Side-chain swaps in a minibinder against FliL

The surface this binder covers on FliL, a flagellar protein from Alphaproteobacteria, combines an accessible strand with nearby helices and loops. It offers backbone groups for hydrogen bonding, a hydrophobic patch and charged residues along the rim. The binder is a helical protein of 83 residues. All structures and binding effects described here are computed, not measured.

Target sequence: MSGLLGEEQATPQATLAQPKVYYDLPEMVVNLSSGDKRVQYLKLKVALEAESQTTVEALKPVMPRILDAFQLYLRELRSSDLEGSAGIFRLKEELLRRINTEIQPYKVSRVLFKEIIVQ

Starting binder sequence: PPPSYEELMRRLIRVNAAYNNGEADGADAAELAALAEEFREFFRRNRGGDYPDLDQLRETALAQFRLVLSDEEFRALRRLFEQ

Structure prediction before any mutation:
Amino acid sequence: MSGLLGEEQATPQATLAQPKVYYDLPEMVVNLSSGDKRVQYLKLKVALEAESQTTVEALKPVMPRILDAFQLYLRELRSSDLEGSAGIFRLKEELLRRINTEIQPYKVSRVLFKEIIVQ
Amino acid sequence: PPPSYEELMRRLIRVNAAYNNGEADGADAAELAALAEEFREFFRRNRGGDYPDLDQLRETALAQFRLVLSDEEFRALRRLFEQ
Repeated sequence: MSGLLGEEQATPQATLAQPKVYYDLPEMVVNLSSGDKRVQYLKLKVALEAESQTTVEALKPVMPRILDAFQLYLRELRSSDLEGSAGIFRLKEELLRRINTEIQPYKVSRVLFKEIIVQ
Repeated sequence: PPPSYEELMRRLIRVNAAYNNGEADGADAAELAALAEEFREFFRRNRGGDYPDLDQLRETALAQFRLVLSDEEFRALRRLFEQ
């Protein structure tokens, strides 16, 4: 009848790891300069991995600053910056560094690419 | 029926996401290898056919593969697609 007799069960807190929280960014599209006559576009769908919902709530009011920081960096990319598998690693690492600079003292643990397209 | 270019590209974009996030497994590796062969078949089958911009489609697919391939693997794939 009553849920007040919860003493027979261990609380879920005792058995749970803290879940990661994800926050999706708006899709970003930038031009890539290839050094030849061809124009390529980079389309990114990014999610941020945060340690807590508190971090996500702190991100929301500063989202315009986060997007501006990403756009400034992405706008300077050339297609040669994305050549080879190491290029994507460097892109993710730089985006992570830039967002964490903007949101101090909060931290995002990872930048995830939900979708990355070169057209 | 053989898959369309759009279907192959959709599958490739999905596999790229797994690789780019460090979440790819053996099934994703097998799918990447399968996609390389299916794109090769697509380009071979459509040579001189319904795709006036087939060369552009090939370069777009190669650019997408490049996001997850080493330079050595990429050069090998380019040669494969040009046969």

From the binder's first helix, I13 rests on target E115 and I117, while N20 and N21 reach the area around target K92. From the third helix, Q64 hydrogen-bonds to the strand backbone, R66 pairs with target E83, and L67 covers the patch formed by target I88, I116 and V118. Target residues are identified as such throughout, and all others belong to the binder. Each mutant is built from and compared with the baseline, the best design up to that point.

1. A17 in the first helix grazes target F113 and K114, and L69 in a loop grazes target G84 and S85. True or false: A17Q with L69A strengthens predicted binding? False; it gets weaker, and the starting design remains the baseline. The mutant has no reliable placement on the target. Glutamine may be too long for the space beside the strand, or the loop may need its leucine, but the two effects cannot be separated.

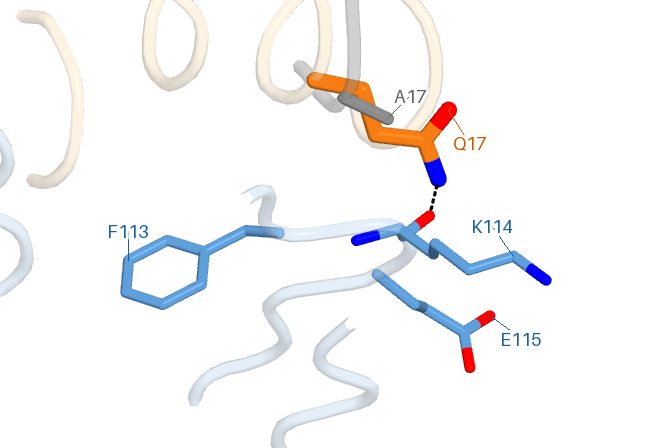
A17Q beside target F113, K114 and E115, with the old side chain gray, the new one orange and target residues blue. These views use one predicted model apiece and draw its polar contacts as dashes; the discussion ignores those that don't recur across predictions.

2. In the third helix, Q56 brushes target R38, A63 rests on target V118, and R66 forms a salt bridge with target E83. Are Q56H, A63M and R66M together expected to raise affinity? No, predicted affinity falls, and the modelled binding position is uncertain. Methionine keeps much of arginine's length but has no charge to offer target E83. A methionine at 63 may also crowd a site where alanine already reaches the target.

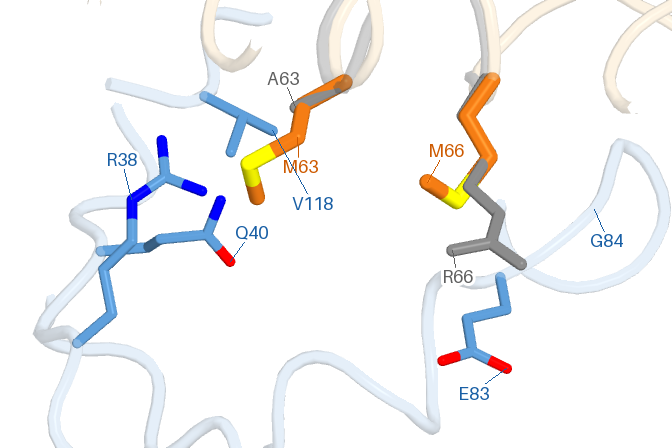
R66M and A63M on the baseline's pose, near target E83, G84 and V118.

3. I13 lies against target E115 and I117, while A17 lightly touches the strand and L69 skims target G84 and S85. Do you think I13K, A17M and L69G make the binder stick better in the model? No, they make predicted binding worse and leave no dependable pose. Lysine could in principle pair with target E115, but it probably suits target I117 less well than isoleucine does. Glycine may also loosen the binder's loop.

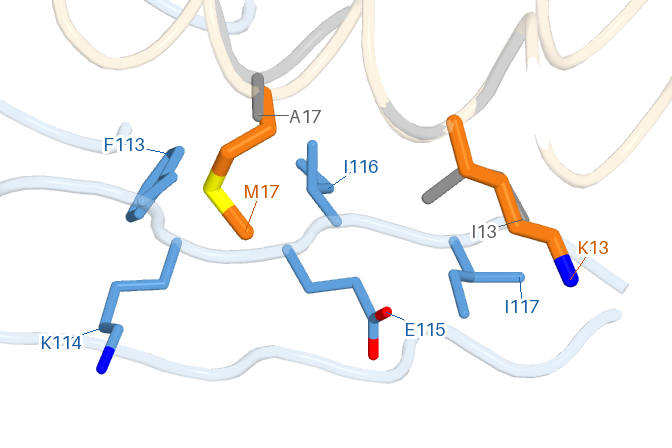
I13K and A17M on the baseline's pose, along target F113 through I117.

4. N21 touches target L112 and hydrogen-bonds with target K92, R110 and the backbone of target F113. A63 meets target V118, and R66 pairs with target E83. True or false: N21G, A63F and R66Y strengthen modelled binding? False; it gets far weaker, and new contacts cannot be assigned with confidence. Glycine removes a hydrogen-bonding side chain and tends to destabilize helices, tyrosine cannot form the salt bridge, and phenylalanine adds considerable bulk. Any of these could contribute.

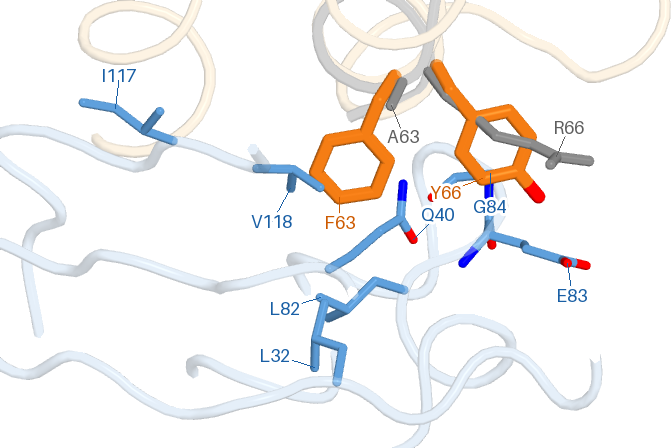
R66Y and A63F on the baseline's pose, near target L82, E83 and V118.

5. Q64 hydrogen-bonds to the backbone of target I116 and V118, R66 pairs with target E83, and D71 in the fourth helix has no lasting contact. Do Q64F, R66L and D71N give a predicted gain in affinity? No, they reduce it, and the complex is not reliably modelled. Two polar anchors become hydrophobic at once, which probably leaves the strand backbone and the target's carboxylate without their partners.

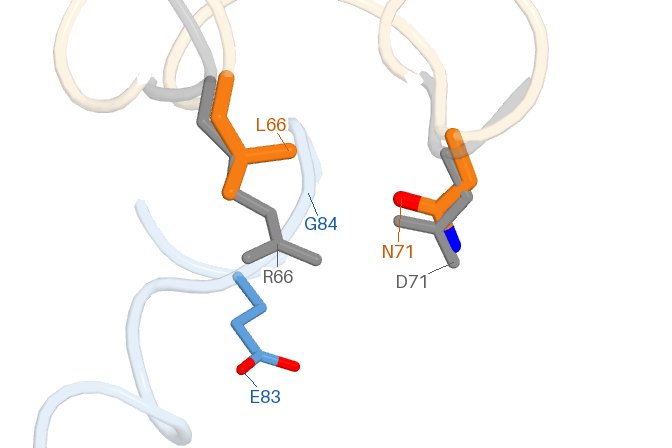
R66L and D71N on the baseline's pose, near target E83 and G84.

6. N21 bonds with target K92 and the backbone of target F113. In the third helix, T60 skims target V118 and A63 sits against it. In your view, do N21Q, T60L and A63H tighten the predicted grip? No, computed binding is much worse, with no trustworthy arrangement of the pair. Glutamine retains the amide, but its extra carbon may carry that group past its partners. The two larger residues near target V118 could also obstruct the helix.

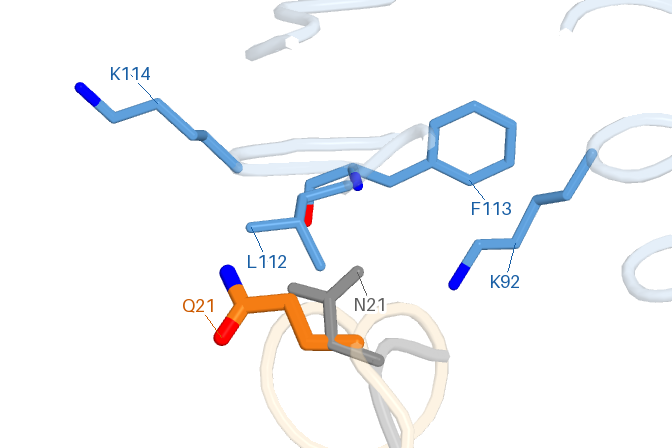
N21Q on the baseline's pose, among target K92, L112, F113 and K114.

7. N21 hydrogen-bonds to the strand, E59 in the third helix just reaches target R38, and R66 pairs with target E83. True or false: N21L, E59I and R66L strengthen computed binding? False; it weakens, and the binder's placement is unresolved. All three swaps put hydrocarbon where the target presents polar groups, so lost hydrogen bonding and charge pairing are a plausible cause.

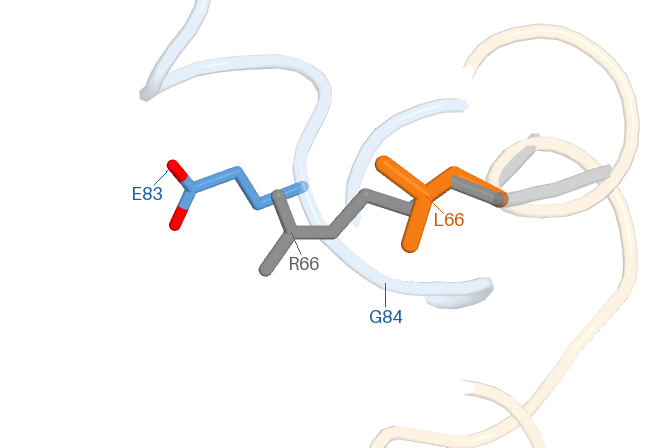
R66L on the baseline's pose, beside target E83 and G84.

8. N20 lies against target I88 and I116, with a backbone hydrogen bond to target K92, and Q56 brushes target R38. Is N20L with Q56R predicted to be a gain-of-affinity change? Yes, modelled affinity improves greatly, and both swaps enter the baseline. L20 keeps those contacts and adds target S85. L67 gains a backbone hydrogen bond with target S85, while N21 loses its bond to target K92. R56 sits near the like charge of target R38, so the likelier source of the gain is leucine replacing a polar amide against two isoleucines, although neither swap is tested alone.

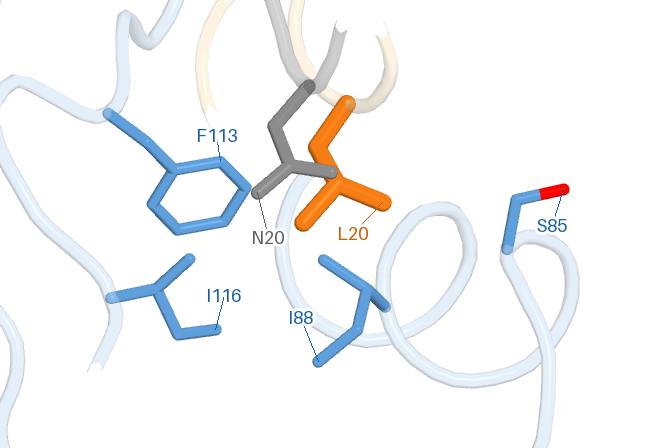
N20L among target S85, I88, F113 and I116.

9. T60 grazes target V118, and Q64 bonds to the backbone of target I116 and V118. Would you expect T60W and Q64L to make the binder stick better? No, predicted binding is far worse, and no credible pose emerges. Leucine cannot replace glutamine's amide, which can both donate and accept hydrogen bonds along a strand edge. That loss probably matters, though tryptophan may also be too large for position 60.

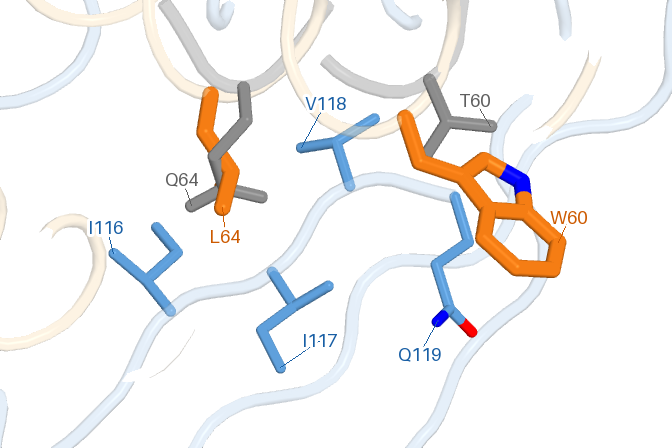
Q64L and T60W along target I116, I117, V118 and Q119.

10. L20 touches target S85, I88 and I116, L67 covers target I88, I116 and V118, and the loop residue R47 makes no regular contact. True or false: L20F, R47F and L67F strengthen predicted binding? False; it gets weaker. F20 trades target S85 for target F113, F67 additionally reaches target L42 and L82, and F47 stays out of the interface. The broader contacts do not explain the decline. Rigid rings may fit the patch less comfortably than leucines, or the loop swap may affect the binder itself.

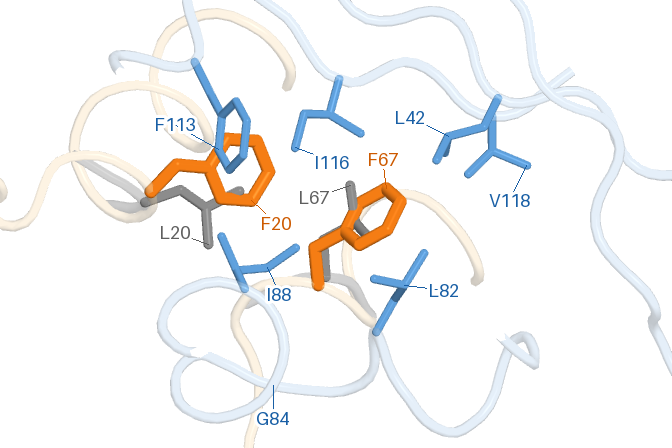
L67F and L20F among target L42, L82, I88, F113, I116 and V118.

11. A17 lightly touches target F113 and K114, Y19 in the same helix has no consistent contact, and T60 skims target V118. Do A17V, Y19F and T60S raise computed affinity? Yes, by a large margin, and all three join the baseline. V17 now brushes target F113 through I116, S60 brushes target V118 and Q119, and F19 remains without a partner. I13 stops packing against target E115. These modest changes do not clearly account for the gain. Valine may fill a shallow gap beside the strand, but no single swap can be credited.

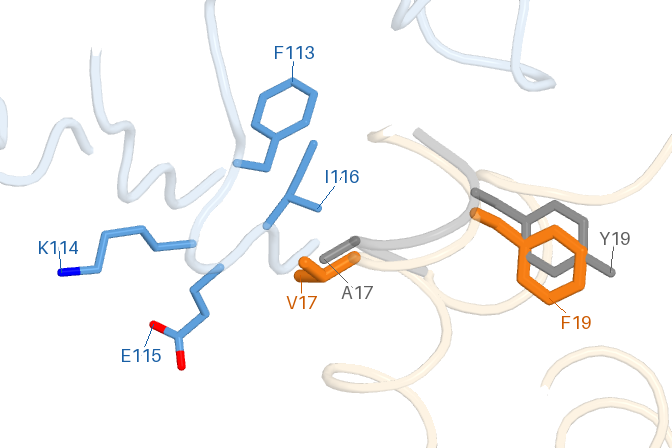
A17V and Y19F near target F113, K114, E115 and I116.

12. R66 pairs with target E83 and shares a backbone hydrogen bond with target G84, L67 covers the hydrophobic patch, and L69 grazes target G84. Do R66K, L67K and L69F help the binder hold on in the model? No, predicted binding is much worse, with too uncertain a pose to read contacts. Lysine preserves the charge at 66, but at 67 it would press a charge against nonpolar side chains. That is the most obvious suspect among the three.

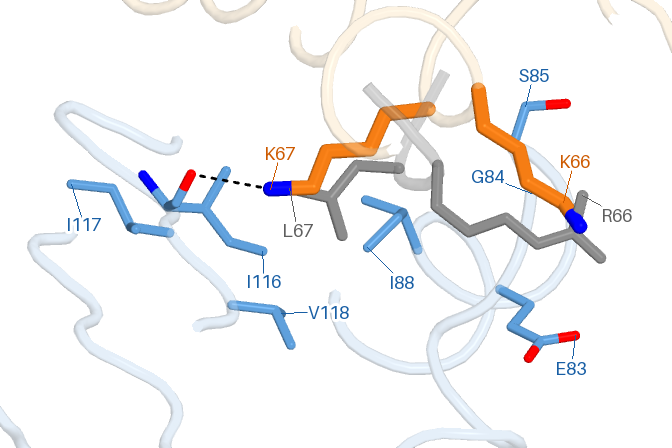
L67K and R66K near target E83, G84, I88, I116 and V118.

13. R66 supplies the salt bridge to target E83, and L67 sits on target I88, I116 and V118. True or false: R66N with L67M strengthens modelled binding? False; it becomes far weaker, and the binder cannot be placed reliably. Methionine remains hydrophobic and close to leucine in size, whereas asparagine is shorter than arginine and neutral. The missing charge pair seems the likelier cause.

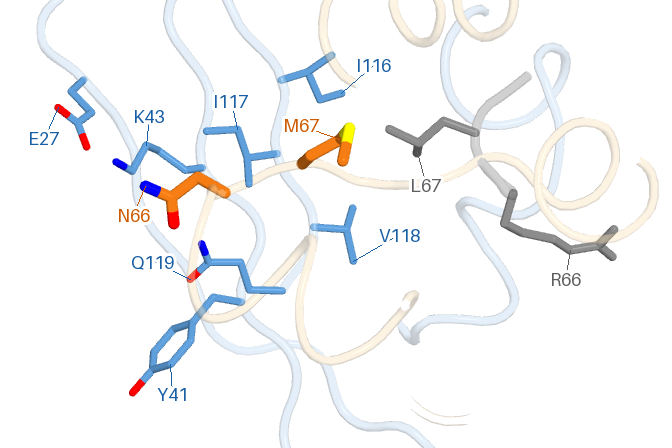
R66N and L67M on the baseline's pose, with target I116 through Q119.

14. M9 in the first helix and E82 in the fourth have no persistent target contacts, while L67 occupies the hydrophobic patch. Do M9R, L67M and E82A amount to a predicted affinity gain? No, computed affinity is essentially unchanged, so the baseline stays. R9 hydrogen-bonds to the backbone of target V118, M67 keeps leucine's partners, and V17 settles against target E115. Methionine appears tolerable at 67, although the added contacts could be masking a cost.

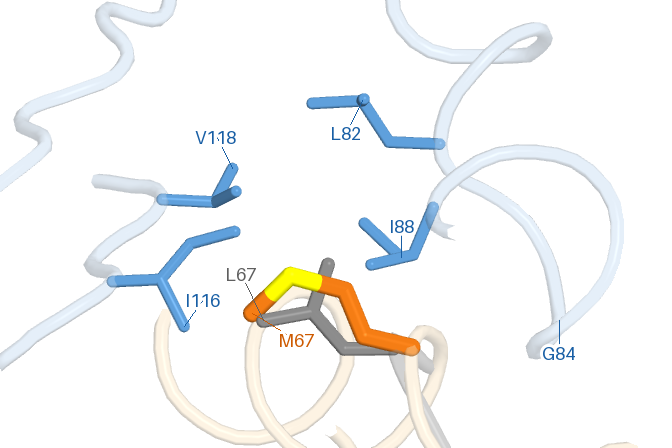
L67M among target L82, G84, I88, I116 and V118.

15. L67 touches target I88, I116 and V118, and F74 in the fourth helix has no stable contact. Would you expect L67M with F74R to improve the hold on FliL? No, predicted binding worsens. M67 covers the same residues and V17 again meets target E115, but R74 only grazes target E83. With R66 still present, a second arginine may add little there while sacrificing whatever support phenylalanine gives the binder's fold.

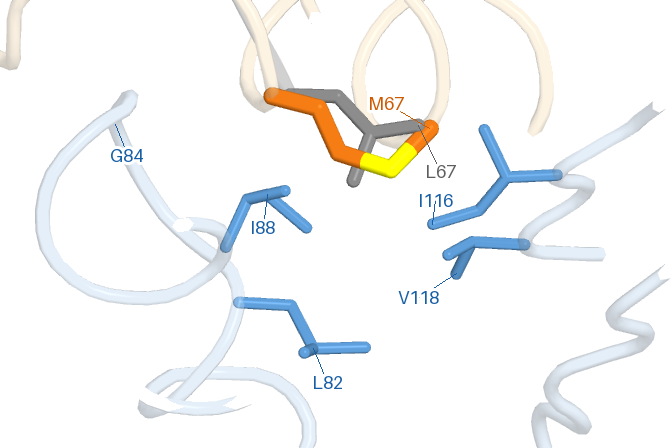
L67M facing target I88, I116 and V118, with target L82 and G84 also drawn.

16. R66 pairs with target E83, L67 lies on the hydrophobic patch, and F74 lacks a regular partner on the target. True or false: R66N, L67M and F74R strengthen predicted binding? False; it is essentially unchanged, and the baseline is retained. N66 keeps the backbone bond to target G84, M67 keeps its packing and bonds to target S85 through the backbone, and R74 now forms the salt bridge with target E83. Only F74R separates this design from mutant 13, so that swap restores the lost ground, apparently by supplying the charge from another helix.

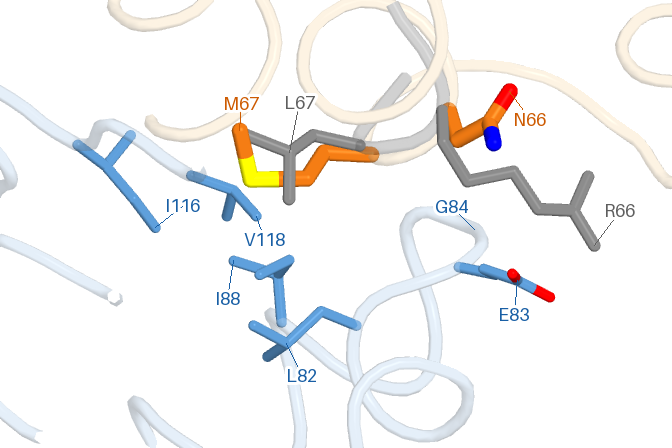
L67M and R66N near target E83, G84, I88, I116 and V118.

17. N21 rests on target L112 and F113 and bonds to the latter's backbone, S60 skims target V118 and Q119, and L67 covers the patch. Are N21D, S60D and L67F expected to increase affinity? No, predicted affinity drops sharply. Yet D21 keeps those contacts and adds a salt bridge to target K92, D60 pairs with target R38, and F67 extends to target L42 and L82. The contacts leave the loss unexplained. Aspartate is a poor helix former and costly to remove from water, and phenylalanine at 67 also appears in mutant 10, so either could be involved.

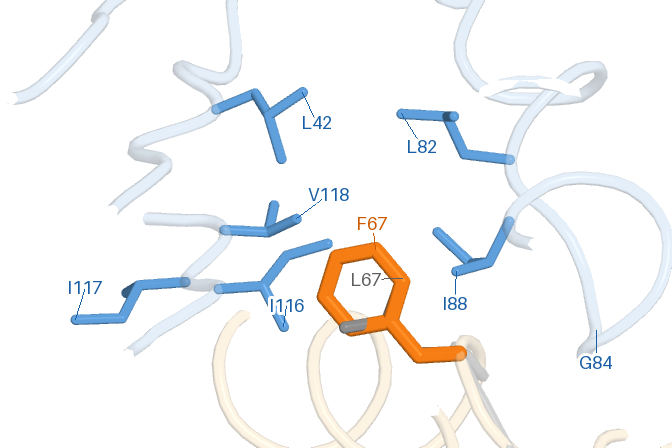
L67F among target L42, L82, I88, I116 and V118.

18. M9 makes no sustained contact, while R66 engages target E83 and G84. Do you think M9R with R66N makes the binder stick better in the model? No, computed binding is far worse, and the pose is in doubt. Since M9R is tolerated in mutant 14, suspicion falls on R66N. Here there is no R74 to take over the salt bridge, and an arginine at 9 does not seem able to substitute.

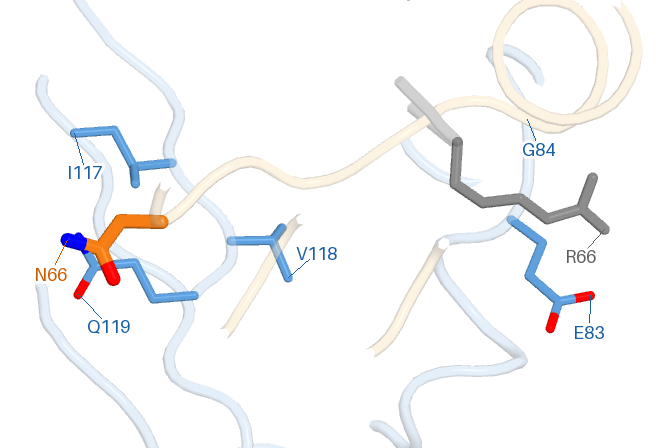
R66N on the baseline's pose, with target E83, G84 and I117 through Q119.

19. I13 leans on target I117, and the loop residue D50 has no lasting target contact. True or false: I13V with D50G strengthens predicted binding? False; it stays roughly where it was, and neither swap is kept. V13 still meets target I117, G50 remains outside the interface, and V17 gains packing against target E115. The smaller branched side chain appears sufficient at 13.

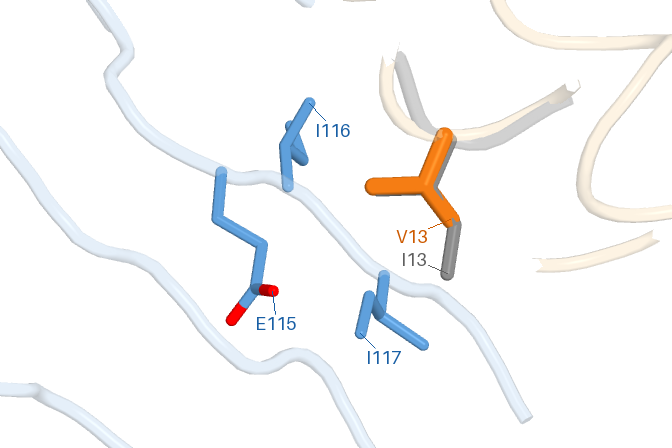
I13V beside target E115, I116 and I117.

The best design overall is mutant 11, which carries A17V, Y19F, N20L, Q56R and T60S. It is predicted to bind far better than the starting design, and its interface is modelled with confidence.

Final binder sequence: PPPSYEELMRRLIRVNVAFLNGEADGADAAELAALAEEFREFFRRNRGGDYPDLDRLRESALAQFRLVLSDEEFRALRRLFEQ

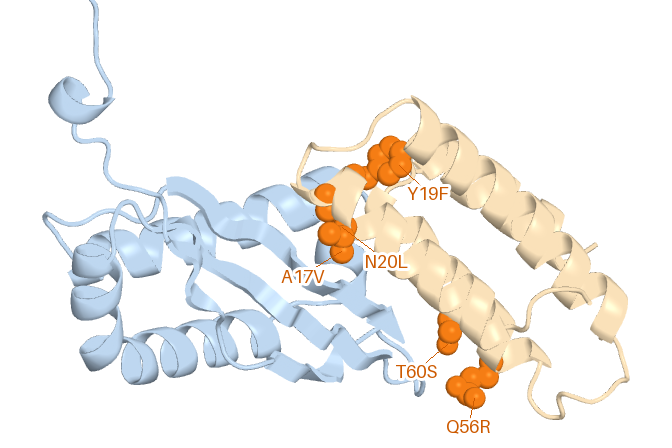
The final complex, with the target pale blue, the binder pale orange and side chains that differ from the start as orange spheres.

Against this face of FliL, the predictions favor medium-sized aliphatic side chains at the center of the interface: L20 against target S85, I88 and F113, and L67 against target I88, I116 and V118. Methionine can be tolerated at 67, whereas mutants with phenylalanine at either position or lysine at 67 fare worse. Along the strand, they favor isoleucine or valine at 13 and compact residues such as V17, S60 and A63, though this evidence comes from combined swaps.

Around that center, the predictions favor keeping the amides of N21 and Q64, which hydrogen-bond to the target's backbone, and an arginine that reaches target E83, normally from position 66 or alternatively from 74. They disfavor removing that charge without a replacement, making these polar anchors hydrophobic, and adding long or bulky side chains beside the strand. Extra contacts alone, even salt bridges, are no assurance of better predicted binding.